Engineer: The target is a peptidase M23 domain-containing protein from Streptomyces, possibly just one domain of it: MTTLLLSLLLALAPSAVPGVRPLPAPLSVARWWDPPPTPYAAGHRGVDLSAPVGAQIRAVASGRVHHAGPVAGRGVLSLALPNGLRTTYEPVRPLVAEGEQVRAGQVVAVLTEGSHCPAPCLHWGLLAGETYLNPLALLPRPTPRLLPDGPPAESGPAGG

The starting design is an 89-residue minibinder: GFKLVLDMPDDLQPQYIQNMRKDFLKFRDFVEKNKDKKDEKTKEEIESKFRRFAEKYFGLEEAEELVEEFIKNPKRLIKAFQEMFDELQ

Backbone model:
Amino acid sequence: MTTLLLSLLLALAPSAVPGVRPLPAPLSVARWWDPPPTPYAAGHRGVDLSAPVGAQIRAVASGRVHHAGPVAGRGVLSLALPNGLRTTYEPVRPLVAEGEQVRAGQVVAVLTEGSHCPAPCLHWGLLAGETYLNPLALLPRPTPRLLPDGPPAESGPAGG
Amino acid sequence: GFKLVLDMPDDLQPQYIQNMRKDFLKFRDFVEKNKDKKDEKTKEEIESKFRRFAEKYFGLEEAEELVEEFIKNPKRLIKAFQEMFDELQ
Repeated sequence: MTTLLLSLLLALAPSAVPGVRPLPAPLSVARWWDPPPTPYAAGHRGVDLSAPVGAQIRAVASGRVHHAGPVAGRGVLSLALPNGLRTTYEPVRPLVAEGEQVRAGQVVAVLTEGSHCPAPCLHWGLLAGETYLNPLALLPRPTPRLLPDGPPAESGPAGG
Repeated sequence: GFKLVLDMPDDLQPQYIQNMRKDFLKFRDFVEKNKDKKDEKTKEEIESKFRRFAEKYFGLEEAEELVEEFIKNPKRLIKAFQEMFDELQ
């Protein structure tokens, strides 16, 4: 019983498997994640990705549709992820319905007009509860490593 | 001592490293402007700014590890970032 609970807690940790890009590589970031330092301050709670209207949007991970439809006149898709995270896409026309299961990489929406960028863009968000996170952290990203002083002898096994 | 290296994915967004360098330089400048202040509020503000920087560019687990190292030895970690960015250029 205790071992099973520990396994469930590890499964709820941030994803160990890289997510799927919502748009084809390379992603074109029009505006970076820049969270407000306070709830009332200016900032950017997600990322804006440049893409043409009609672009197919893919689910970053397997999950369940939390919301699919208009919010304040703008089409929104929100997915609940297994690790307690929630991801959002706007402005979109959802191709899936609230409550539906989706698989990672499944086309779940198309980009519509009405983005707030000068050119068409997808606003992509990630939340843990009420906390906004950088959704690019779900994708392959630079991984920092602290190494002992001096490089490993990898490139020069005959470095002598 | 130690050095910082970044394991780069093949499909990294074109401006990722450029943006990271720009934000790091802003953070470093803030630390330099406040180097003579020893009060706890300034120390906490520096740590908070580093945490935000790390959370912006790295995964949650990696960011927490960097913050823990920053709290232990902030000068060494800042130097490691400077050296890493210099080698990337």

Where does it sit?

Analyst: The binder's first strand pairs with the target strand running from T143 to P148, while its helices and loops meet target loops around W32 and P142. All structures and effects here are computed, so each outcome is a prediction rather than a measurement. Every variant is built on and compared with the baseline, the best design so far.

Engineer: Is binding enhanced by D to H at position 7, Q to Y at 15, Y to M at 16 and K to R at 56?

Analyst: No, predicted binding is diminished, and no reliable pose emerges. In the baseline, binder D7 forms a salt bridge with target R145, binder Y16 and K56 lie against target W32, and binder Q15 only grazes it. No single replacement can be blamed.

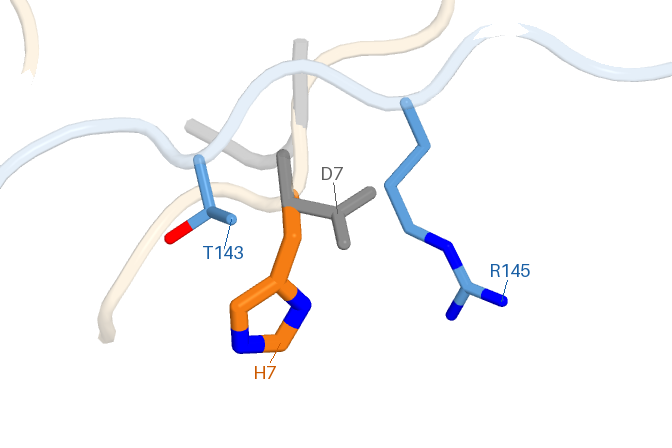
D to H at binder position 7 beside target T143 and R145, with the old side chain gray, the new one orange and target residues blue. Dashes in these pictures mark polar contacts in a single prediction; the text follows the consensus of the predictions, so the two can differ.

Engineer: Say what Q to D at position 13 does to the interaction.

Analyst: It tightens the predicted interaction and becomes the baseline. The shorter loop residue keeps touching target L27 but leaves V29. Elsewhere, binder Y57 and F58 gain backbone hydrogen bonds to target R141, and F58 reaches target P142, so the benefit may come from better seating of the binder.

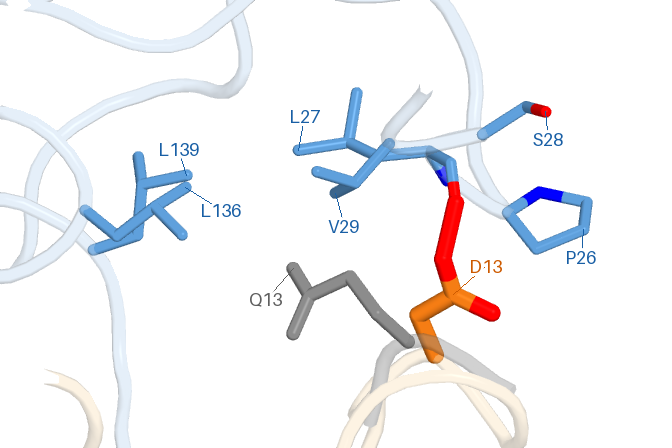
Q to D at binder position 13, with target P26, L27, S28 and V29.

Engineer: How does L to I at position 6 with F to L at 58 stack up against the baseline?

Analyst: Roughly level in the prediction, so the baseline stays. Both the strand residue at 6 and the loop residue at 58 still rest on target P142 and P144. These similarly hydrophobic side chains appear able to cover the same proline rings.

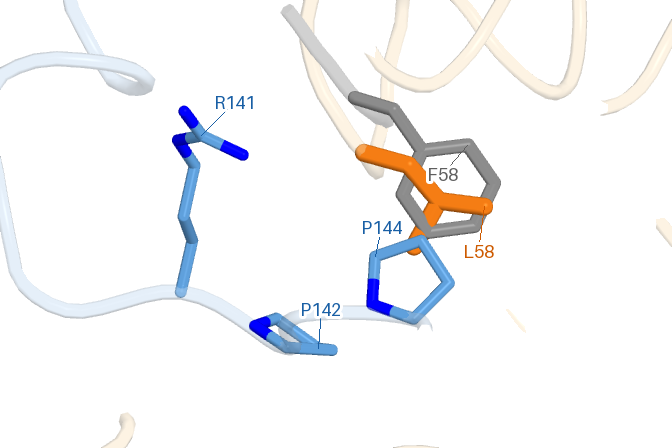
F to L at binder position 58, with target R141, P142 and P144.

Engineer: Do V to D at position 5, L to E at 6, D to L at 7 and Y to Q at 16 disrupt association?

Analyst: Yes, predicted association is severely disrupted, with no dependable pose. In the baseline, binder V5 touches target L147 and binder L6 covers target P142 and P144. Acids plausibly suit those nonpolar surfaces poorly, but the salt-bridging D7 and the aromatic Y16 are removed too.

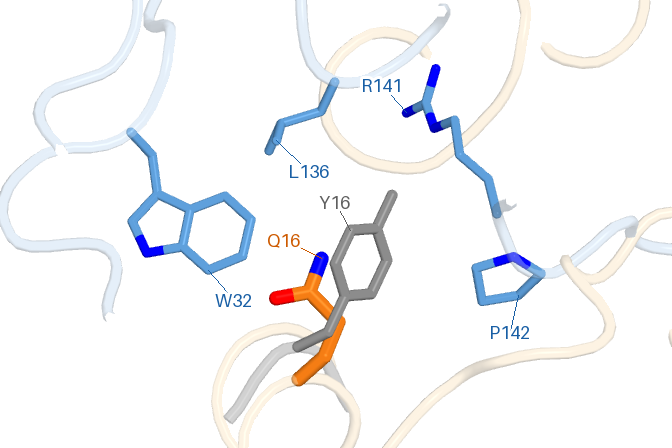
Y to Q at binder position 16, laid onto the baseline pose beside target W32, R141 and P142.

Engineer: Does binding survive L to K at position 4, K to L at 56, L to I at 60 and L to E at 66 intact?

Analyst: No, it is predicted to weaken greatly, and the binder cannot be placed reliably. Binder L4 and L66 normally meet target P144, so charges there may spoil a hydrophobic patch. Losing binder K56 from target W32 could also matter, while binder L60 has little contact to lose.

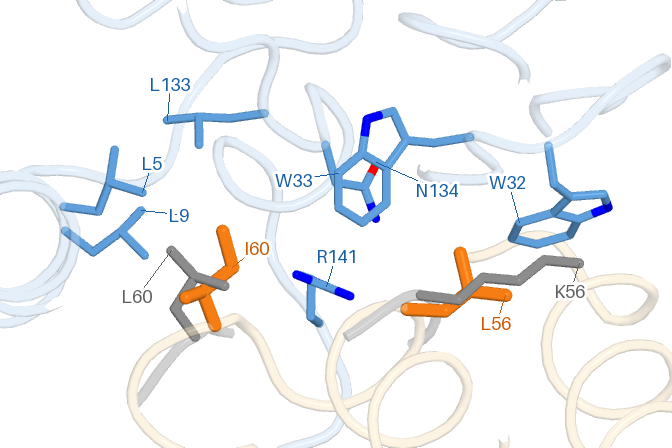
K to L at binder position 56 and L to I at 60, laid onto the baseline pose near target W32, W33, L133 and N134.

Engineer: Is D to Q at position 7 a neutral change?

Analyst: Yes, neutral as modelled, and it is not kept. Glutamine gives up the salt bridge to target R145 but still lies against that residue and keeps the backbone hydrogen bond with target T143. The charge pair therefore looks dispensable.

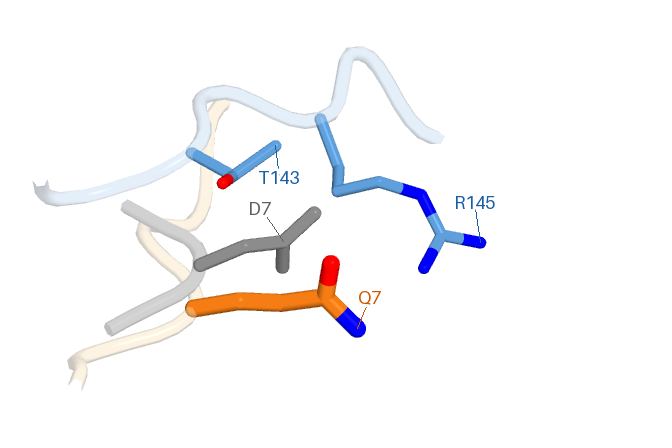
D to Q at binder position 7, with target T143 and R145.

Engineer: Is binding enhanced by D to Y at position 13 with F to M at 58?

Analyst: No, computed binding is diminished. The tyrosine adds contacts with target P140, R141 and P142, but the methionine retains only target P144, losing P142 and the backbone hydrogen bond to R141. Either replacement could be responsible; new contacts at one position do not guarantee a better design.

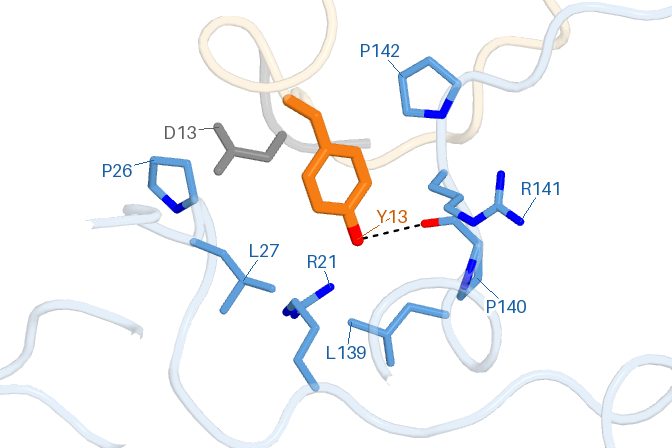
D to Y at binder position 13, with target L27, P140, R141 and P142.

Engineer: Say what I to Y at position 17 does to the interaction.

Analyst: Nothing notable; the predicted interaction holds, and the baseline stays. This isoleucine in the first helix only brushes target P142, and tyrosine finds no lasting contact, suggesting a peripheral position.

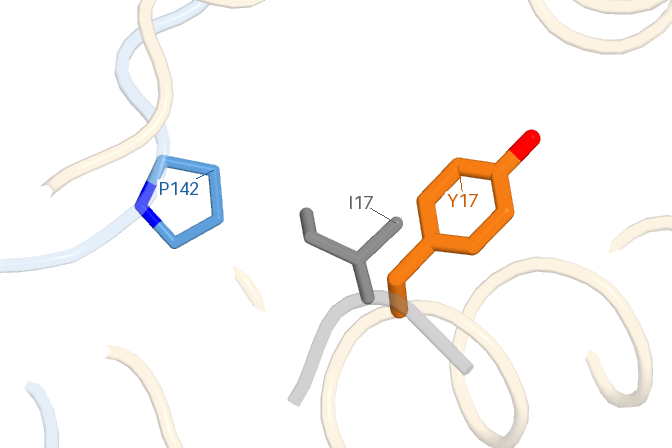
I to Y at binder position 17, with target P142.

Engineer: How does N to I at position 19 with E to F at 69 compare with the baseline?

Analyst: Behind it in predicted binding. Both helical positions keep their partners, target W32 and L146 respectively, so their own contacts do not explain the drop. Elsewhere, binder E55 leaves target W33 and binder Y57 loses its backbone hydrogen bond to target R141.

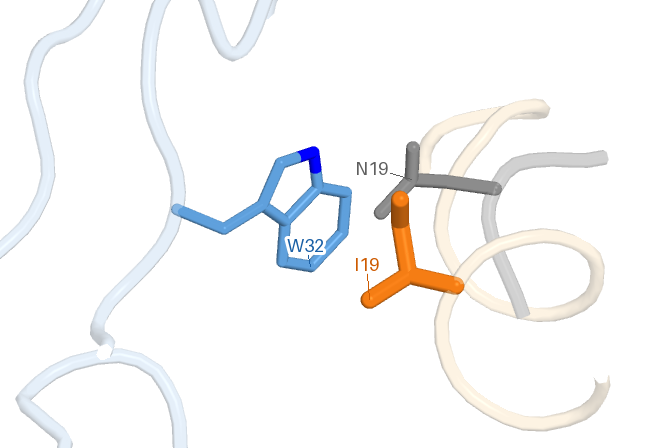
N to I at binder position 19, with target W32.

Engineer: Do E to L at position 55, Y to F at 57, L to P at 60 and E to D at 62 disrupt association?

Analyst: No, predicted association is promoted, and this variant becomes the baseline. In the second helix, L55 stays on target W33 and adds a backbone hydrogen bond to target N134, while F57 keeps the tyrosine's contacts with target W32 and R141. In the third, P60 meets target A137 and D62 stays on target P144. Leucine may suit the tryptophan better than glutamate does, but the credit belongs to the group.

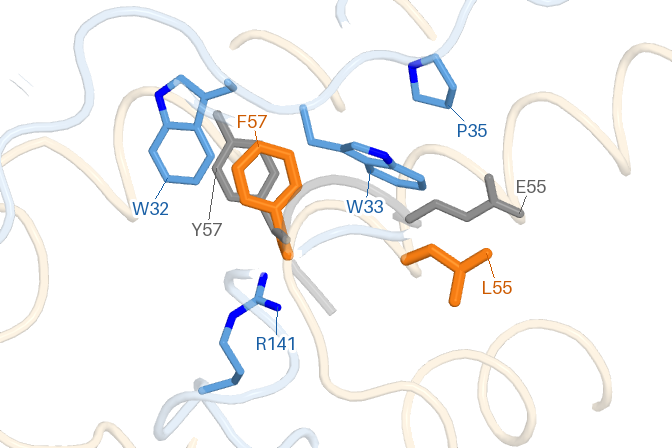
Y to F at binder position 57 and E to L at 55, with target W32, W33, P35 and R141.

Engineer: Does binding survive K to Q at position 56 intact?

Analyst: No, modelled binding weakens sharply. Glutamine keeps target W33 and N134 but loses the contact with W32 and the backbone hydrogen bond to R141. Lysine's long, positively charged side chain probably suits the tryptophan ring. The earlier arginine and leucine variants also fall behind, though both carry other replacements.

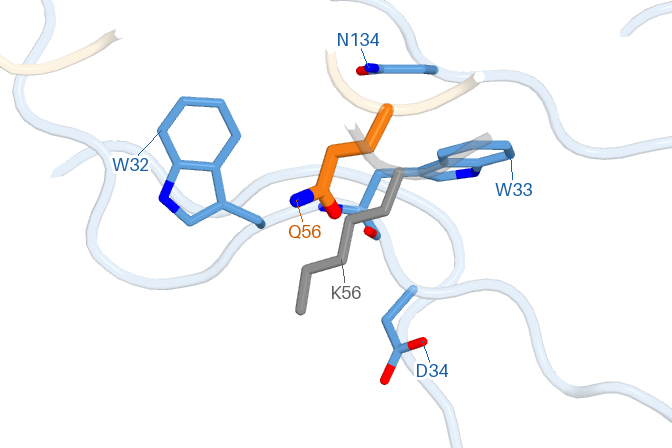
K to Q at binder position 56, with target W32, W33, D34 and N134.

Engineer: Is L to R at position 55 neutral?

Analyst: No, it is predicted to be highly detrimental. Arginine still touches target W33, but the backbone hydrogen bond to target N134 disappears, as does the bond from binder R52 to the backbone of target P35. Since glutamate is workable here in earlier baselines, the trouble may be arginine's length or its positive charge beside binder R52 and K56.

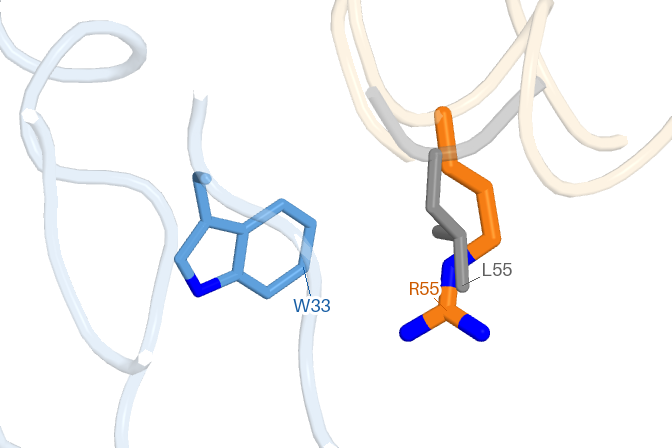
L to R at binder position 55, with target W33.

Engineer: Is binding enhanced by Y to D at position 16 with N to Q at 19?

Analyst: Yes, enhanced in the prediction, making this the baseline. Both first-helix residues still touch target W32, while position 16 gives up target P142 and a hydrogen bond to R141. The contacts do not explain the gain, but this design evidently needs no aromatic ring at 16.

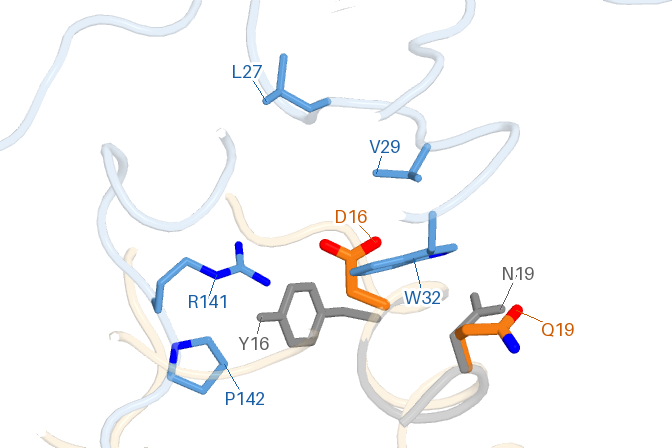
Y to D at binder position 16 and N to Q at 19, with target W32, R141 and P142.

Engineer: Say what F to I at position 58 does to the interaction.

Analyst: It loosens the predicted interaction considerably. Isoleucine holds target P144 but loses P142, which binder M8 also leaves. The earlier leucine variant reaches both prolines and stays level, whereas the methionine variant misses P142 and falls behind. Although those carry other replacements, the pattern suggests that shape matters as well as hydrophobicity.

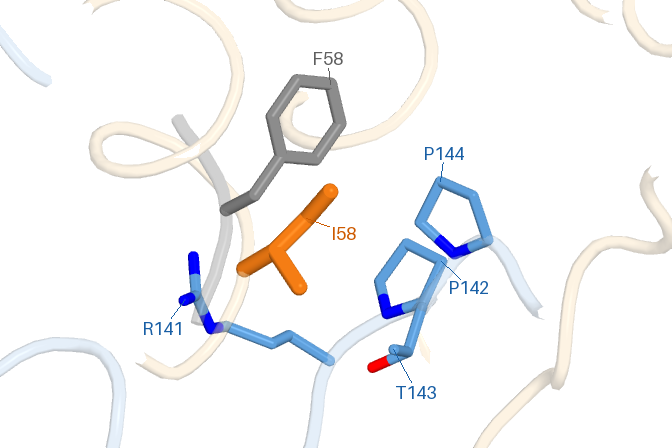
F to I at binder position 58, with target R141, P142, T143 and P144.

Engineer: How does F to E at position 57 stack up against the baseline?

Analyst: Far behind it in computed binding. Glutamate loses the contact with target W32 and the backbone hydrogen bond to R141, merely skimming R141 and P142. Tyrosine and phenylalanine both lie against W32, so an aromatic ring seems to be what fits.

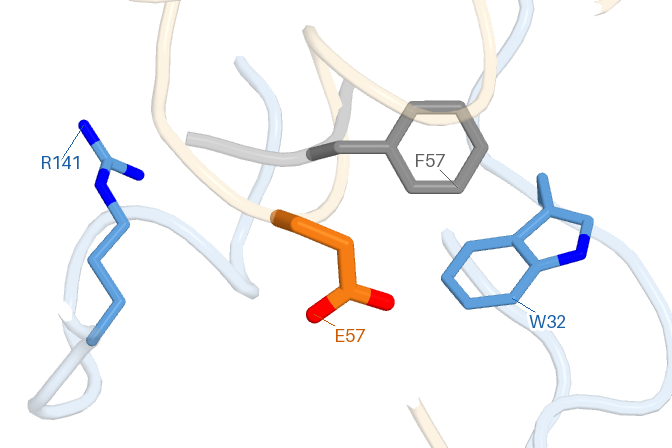
F to E at binder position 57, with target W32 and R141.

Engineer: Does F to E at position 58 disrupt association?

Analyst: Yes, predicted association is heavily disrupted, leaving no trustworthy pose. The phenylalanine spans target P142 and P144, and a carboxylate is probably a poor partner for those nonpolar rings.

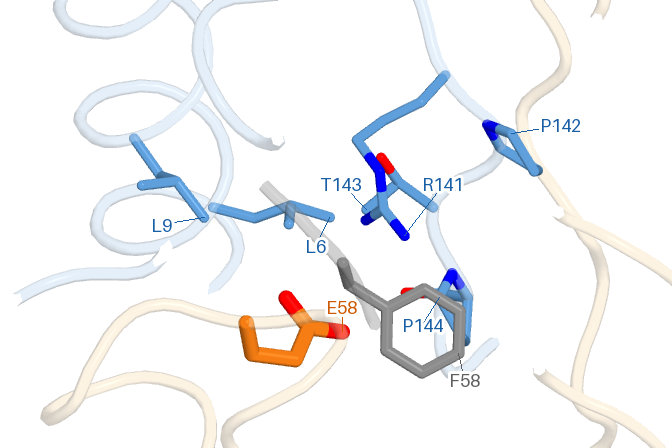
F to E at binder position 58, with target R141, P142, T143 and P144.

Engineer: Which design is best overall?

Analyst: The one carrying D13, D16, Q19, L55, F57, P60 and D62. It is predicted to bind far better than the start, with a confidently modelled interface: GFKLVLDMPDDLDPQDIQQMRKDFLKFRDFVEKNKDKKDEKTKEEIESKFRRFALKFFGPEDAEELVEEFIKNPKRLIKAFQEMFDELQ

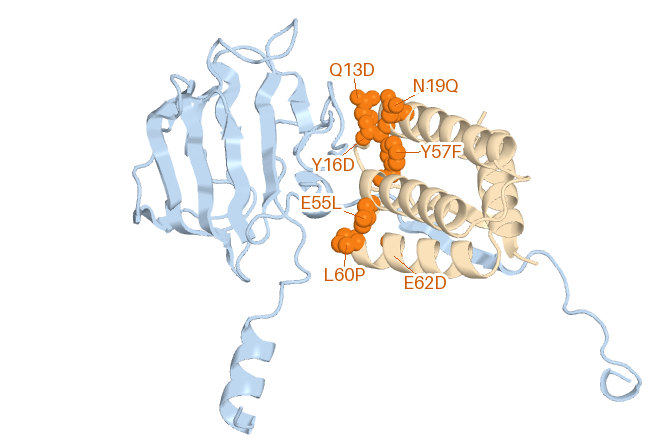
The final complex, with the target pale blue, the binder pale orange and side chains that differ from the start as orange spheres.

Engineer: What does this target want from a binder?

Analyst: The predictions favor a strand that pairs through its backbone with target T143, R145 and L147, with hydrophobic side chains at binder positions 4 to 6. Position 7 accepts aspartate or glutamine. The clearest demands fall on binder positions 55 to 58: leucine at 55 against target W33, lysine at 56 and an aromatic at 57 against target W32, and phenylalanine, or possibly leucine, at 58 across target P142 and P144. Aspartate is favored at 13, and aspartate at 16 with glutamine at 19 as a pair.

The predictions argue against arginine at 55, glutamine at 56, glutamate at 57 or 58, and isoleucine at 58. Charges at binder positions 4, 5, 6 and 66 also look risky, though that evidence comes only from combined replacements.